# Design review: a minibinder for a Burkholderiales tail tube protein

The surface covered by this 67-residue minibinder was a hydrophobic stretch of strands and loops on a Burkholderiales tail tube protein, together with a neighbouring acidic patch. All structures and binding outcomes described here were computed, not measured.

Target sequence: MADPIFWTNVGVDVQTALSPSIALSAVSKAAVGEATYTGSVNPAAGDYIVMSSQGMNEIDARVFRITGLDTATKKFLLDSEDTRDYQTFIGGSFQIITFGASMRTAQTIDTSGGDPEYTDVTTIHDQVRKRAPTVVSPMSMSMTNLFDLSDPAFIELNKAHKSKTKRAIRLRFGTGARMLLTGYASAAGVPTGQAQGVVQTKISIEAQNLPTVLSS

Starting binder: SKKLKQRLLDELIEAFLFYIVQKMFYDNPAYSGSGEQRRKNKRRAKKKMKMYQRKMRRLRRMLKKLQ

In silico complex, binder last:
Amino acid sequence: MADPIFWTNVGVDVQTALSPSIALSAVSKAAVGEATYTGSVNPAAGDYIVMSSQGMNEIDARVFRITGLDTATKKFLLDSEDTRDYQTFIGGSFQIITFGASMRTAQTIDTSGGDPEYTDVTTIHDQVRKRAPTVVSPMSMSMTNLFDLSDPAFIELNKAHKSKTKRAIRLRFGTGARMLLTGYASAAGVPTGQAQGVVQTKISIEAQNLPTVLSS
Amino acid sequence: SKKLKQRLLDELIEAFLFYIVQKMFYDNPAYSGSGEQRRKNKRRAKKKMKMYQRKMRRLRRMLKKLQ
């Protein structure tokens, strides 16, 4: 059994926009995966992207930071992502993320992963073997935070909850470590407010695929 | 010592993040293909899980000595 870890003062950045899709022609199998894109639009160094991938399912619906951008050769690296053991890339695209809404949590973040009770709302279910039981469970994250109706991050997560749309999320930890994911947010628990004061609320995020962790 | 304790705690959190991702990859073979590719991926994930578990145990011991 893994010991629970509780975190405070985590920065939470929420996607507010995505660029149009930029096509990919290749993603290598390497100690640090290299993507080749096409077309006239370039990302910028250090951008965060949402990946869409056919074939190499291990990178599909995931968030990466790009490094090593070379606009002359139209290549960049998927920061910290070892792709040597991944399936062969067939096709895909990426979108550049705008993290336009941020908050800090002063309470706790709980994680749960590897739970055999898996919801089939992600893309991974089409890889399940015929009669093999589905043992894949997306990571769920729950954040308890002090509620402020004007908080841009809360507003954006509530919009996502109401519209049942995904968001890219970037968690920033004290050392500079980051956890990147896409998922469905639940901002349920509309505060039953005190006349004044701060009301705690719980925000849950169900990751679409494996999170990406960047070291500090 | 307060800065050291915080740094060790941050390192513990980072090790745990890497551990949980490797555990999800190990437990969920659909992410890793089939046949020999899946076996190779599970072996690699298991090695990384053990590495992060040892790191977490070391960090917890260091934190315990600091209080």

Initially, the binder's first helix lay against target Trp7, Phe173, Pro211 and Val213. Its connecting loop reached target Leu210, and its second helix faced target Asp85.

## 1. Y31S + K40R

Y31S + K40R weakened predicted binding. Binder Tyr31, in the loop, had rested on target Asn209 and Leu210, while Lys40, in the second helix, formed a salt bridge with target Asp85. The variant could not be placed reliably. Since arginine keeps the charge, losing the aromatic ring seems the likelier cause, but the changes were not separated.

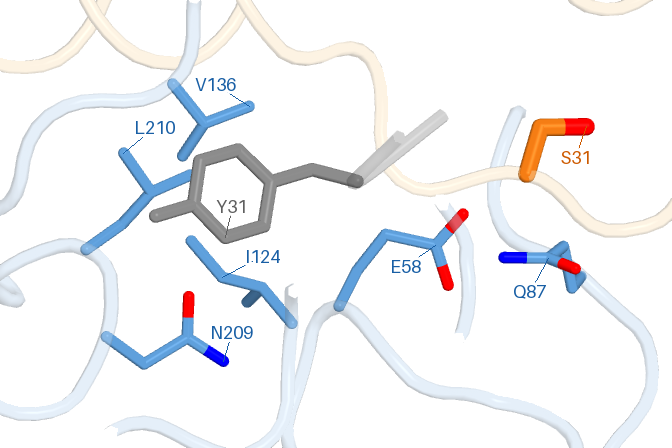
Y31S, with the variant laid onto the earlier pose, shows the old side chain in gray, the new in orange and target residues, including Asn209 and Leu210, in blue. In every panel, a dashed line is a polar contact in that particular model; the discussion ignores those that don't recur across predictions.

## 2. I13N + S32A

With I13N + S32A, predicted affinity was higher, and this became the working design. Both original residues had only grazed the target. In a shifted pose, binder Asn13 in the first helix lay against target Trp7, while Ala32 in the loop met target Glu58 and made a backbone hydrogen bond to target Gln87. These gains may have outweighed contacts lost by binder Glu14 and Asn41, though neither change can be credited alone.

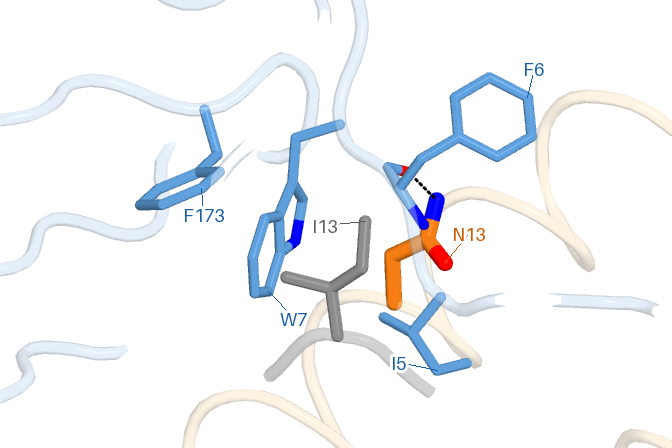
I13N is shown with target Ile5, Phe6, Trp7 and Phe173.

## 3. V21I

V21I lowered predicted affinity. Binder Val21, in the first helix, had nestled against target Pro211 and Val213, and no dependable pose emerged with isoleucine. This spot may lack room for an extra carbon.

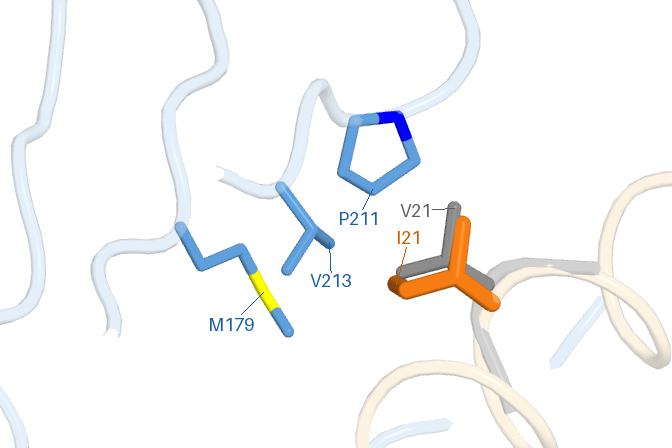
V21I appears beside target Met179, Pro211 and Val213.

## 4. E14D + Q37R

E14D + Q37R made predicted binding much weaker. Binder Glu14, in the first helix, had touched target Ala177. Binder Gln37, in the second, had contacted target Gln87 and hydrogen-bonded to the backbone of target Asp85. Aspartate's shorter reach or arginine's bulk could have disrupted these contacts, but the pose was too uncertain to tell.

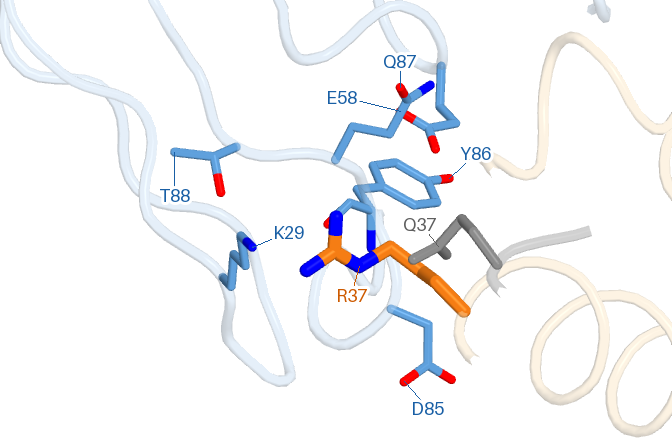
Q37R is shown with target residues including Glu58, Asp85 and Gln87.

## 5. N28M

Predicted affinity fell with N28M. Binder Asn28, in the loop, had only brushed target Leu210, and the variant had no reliable placement, so the contacts do not explain the loss.

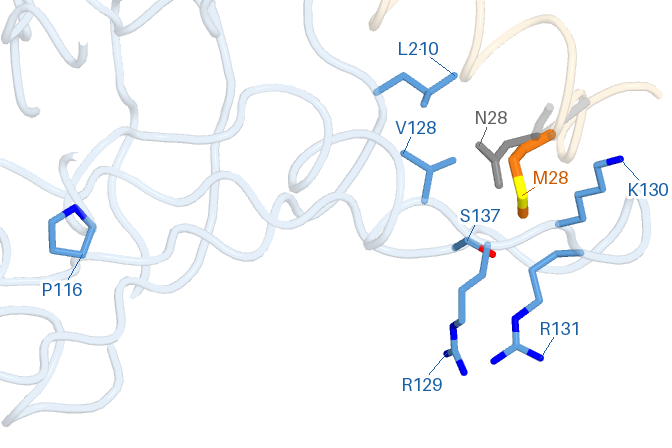
N28M appears with target residues including Ser137 and Leu210.

## 6. L12N

L12N gave weaker predicted binding. Binder Leu12 had made only marginal contact with target Ile5, and the new pose was uncertain. Asparagine favors helices less than leucine does, so it may have unsettled the first helix here.

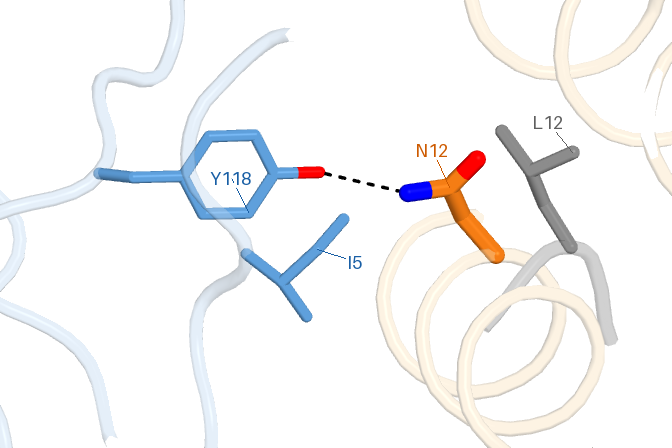
L12N is drawn with target Ile5 and Tyr118.

## 7. F18L

For F18L, predicted affinity was lower. Binder Phe18, in the first helix, had spanned target Val213, Leu214 and Ser215. The variant gave no trustworthy pose, but leucine probably covers less of this strand end than a broad ring does.

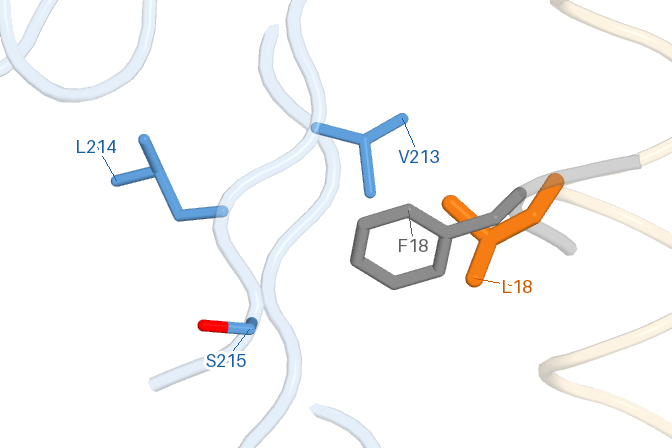
F18L appears beside target Val213, Leu214 and Ser215.

## 8. A30K + R60I

A30K + R60I led to weaker predicted binding. Both sites were peripheral: binder Ala30, in the loop, had skimmed target Pro133, and Arg60, in the second helix, had skimmed target Ile5. With the new pose unresolved, the contacts implicate neither change.

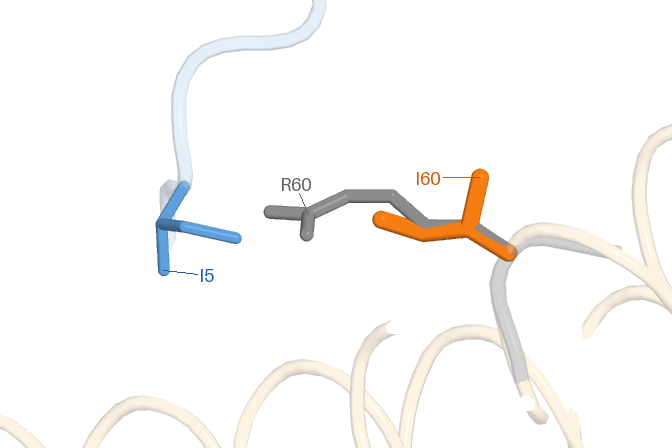
R60I is shown near target Ile5, with the variant laid onto the earlier pose.

## 9. A30E

A30E made predicted binding much stronger and joined the working design. Binder Glu30 held no lasting target contact, where alanine had grazed target Pro133. However, the pose shifted: binder Glu14 regained a hydrogen bond to target Ser216, binder Gln37 formed one to target Glu58, and binder Ala32 met target Asn57. Binder Leu17 left target Met179, and binder Tyr31 lost a backbone hydrogen bond to target Gln87.

The benefit was presumably indirect. A negative charge might reshape the loop beside the very basic second helix, which would also fit the earlier result with lysine, although that variant carried a second change.

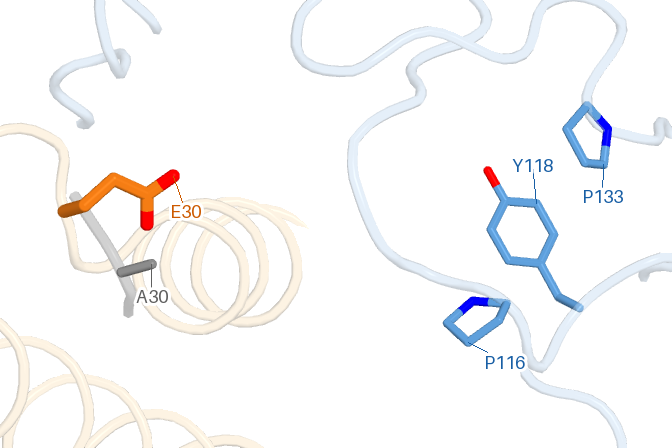
A30E is drawn with target Pro116, Tyr118 and Pro133.

## 10. E14Y

Predicted affinity was far lower with E14Y. Binder Glu14 had lain against target Ala177 and Ser215 and hydrogen-bonded to Ser216. Tyrosine kept the Ala177 contact but bonded to target Thr175 instead. As the pose moved, binder Phe18 lost target Leu214 and binder Asn13 lost target Phe6. The new hydrogen bonds apparently could not replace the hold on the target's C-terminal end.

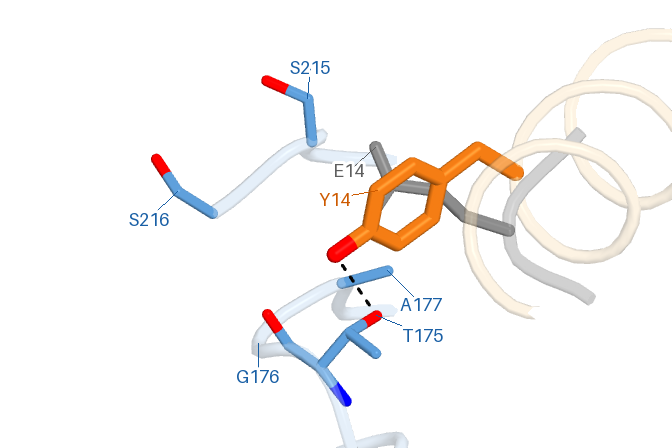
E14Y is shown with target residues including Thr175, Ala177 and Ser216.

## 11. Q6R + Y31G

Q6R + Y31G sharply weakened predicted binding. Binder Gln6, early in the first helix, had no persistent target partner, whereas Tyr31 had leaned on target Glu58 and Leu210. No convincing pose remained. Glycine removes the ring and loosens the loop, making it the likelier cause, though both replacements of Tyr31 came with another change.

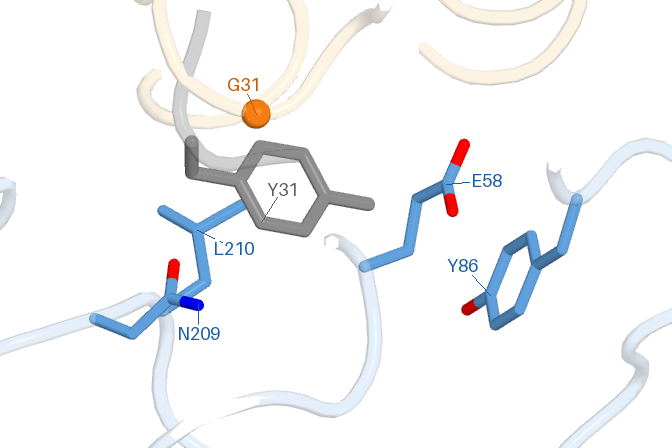
Y31G appears with target Glu58, Tyr86, Asn209 and Leu210.

## 12. R38S

R38S raised predicted affinity and was kept in the working design. Neither side chain at this second-helix position engaged the target consistently. The pose adjusted, bringing binder Phe25 against target Arg62 and breaking a salt bridge between binder Arg60 and target Asp3. Removing one of the helix's many positive charges may have eased internal repulsion, but the contacts do not establish this.

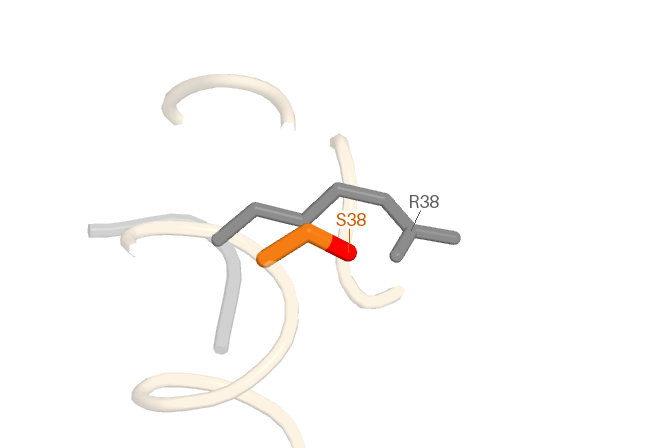
R38S is shown with no target residue close enough to draw.

## 13. M24Q + Q37N

M24Q + Q37N left predicted affinity much lower. Binder Met24, in the first helix, had sat against target Met139 and Pro211, whereas glutamine only brushed target Leu210. Binder Asn37 still touched target Gln87 but lacked the hydrogen bond to target Glu58. Binder Phe25 and Tyr31 also lost contacts as the pose shifted. Both added polarity at a hydrophobic site and shorter reach could have contributed.

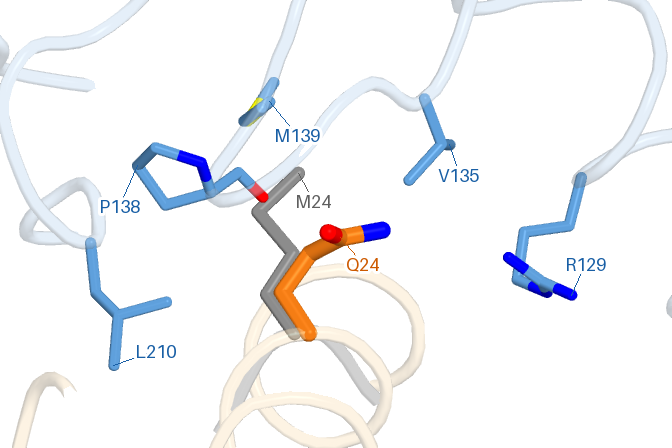
M24Q is shown with target residues including Met139 and Leu210, with the old binder laid onto the new pose.

## 14. Q37N

Q37N alone made predicted binding much weaker. One methylene shorter, binder Asn37 hydrogen-bonded to target Asp85 instead of Glu58. The first helix shifted too: binder Asp10 moved from target Thr175 to Gly174, and binder Glu14 and Phe18 lost target Ser215 and Leu214, respectively. Glutamine's length seems to help position the whole binder. Because this change was so costly by itself, the effect of M24Q remains unknown.

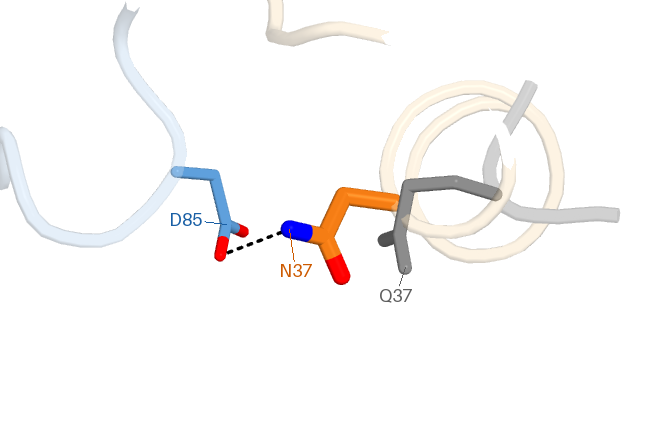
Q37N appears beside target Asp85, with the old binder laid onto the new pose.

## 15. L17A

With L17A, predicted affinity dropped steeply. Binder Leu17, midway along the first helix, had bridged target Trp7, Phe173 and Val213, but alanine reached only Phe173. The hydrophobic centre was probably left underfilled, and the shifted binder again lost contacts with target Leu214 and Ser215.

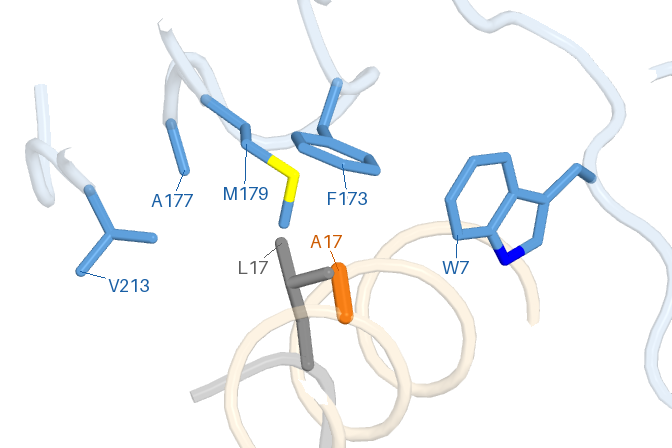
L17A is drawn with target residues including Trp7, Phe173 and Val213.

## 16. N41K

N41K produced much weaker predicted binding. Binder Asn41, in the second helix, had scarcely met target Glu58, while lysine formed a salt bridge with target Asp85. The first helix gained contacts near target Trp7 but lost packing against target Thr175, Leu214 and Ser215. An attractive charge pair may thus have drawn the binder into a poorer overall fit.

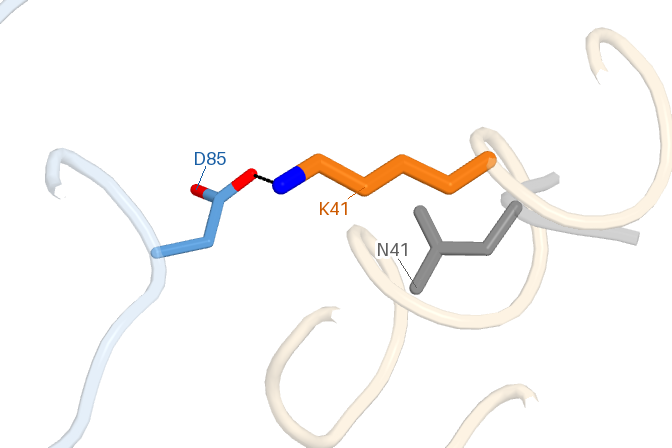
N41K appears beside target Asp85, with the old binder laid onto the new pose.

## The final design

The best design was variant 12, carrying I13N + A30E + S32A + R38S. Its interface was confidently modelled, and its predicted binding was much stronger than the starting binder's.

Final sequence: SKKLKQRLLDELNEAFLFYIVQKMFYDNPEYAGSGEQSRKNKRRAKKKMKMYQRKMRRLRRMLKKLQ

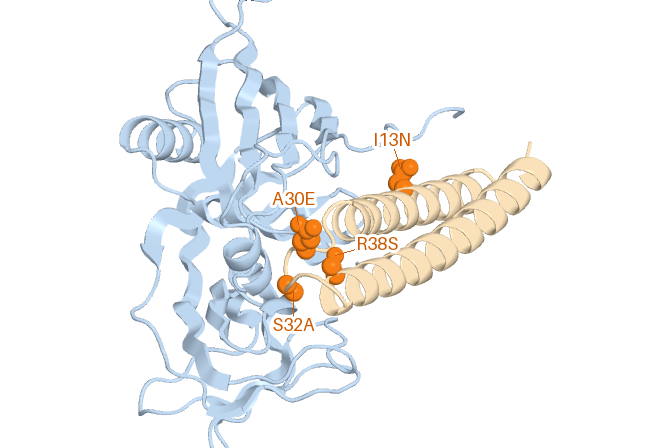
The final complex shows the target in pale blue and the binder in pale orange, with side chains that differ from the start as orange spheres.

## What this target wants

The predictions favor a closely fitted hydrophobic face on the binder's first helix: leucine at 17 for target Trp7, Phe173 and Val213, an aromatic ring at 18 for target Val213 to Ser215, and compact valine at 21 for target Pro211. Binder Met24 and Tyr31 also look worth keeping, though they were changed only in pairs.

On either side, the predictions favor long polar side chains, with binder Glu14 reaching target Ser216 and binder Gln37 reaching target Glu58. Binder Lys40 and Arg44 covered target Asp85. Binder Asn13 and Ala32 helped as a pair, and Glu30 and Ser38 helped without steady target contact.

The predictions argue against shrinking binder positions 17, 18 or 37, enlarging 21, or placing asparagine at 12 or methionine at 28. They also disfavor tyrosine at 14 and lysine at 41, whose new polar contacts came with lost packing against target Leu214 and Ser215.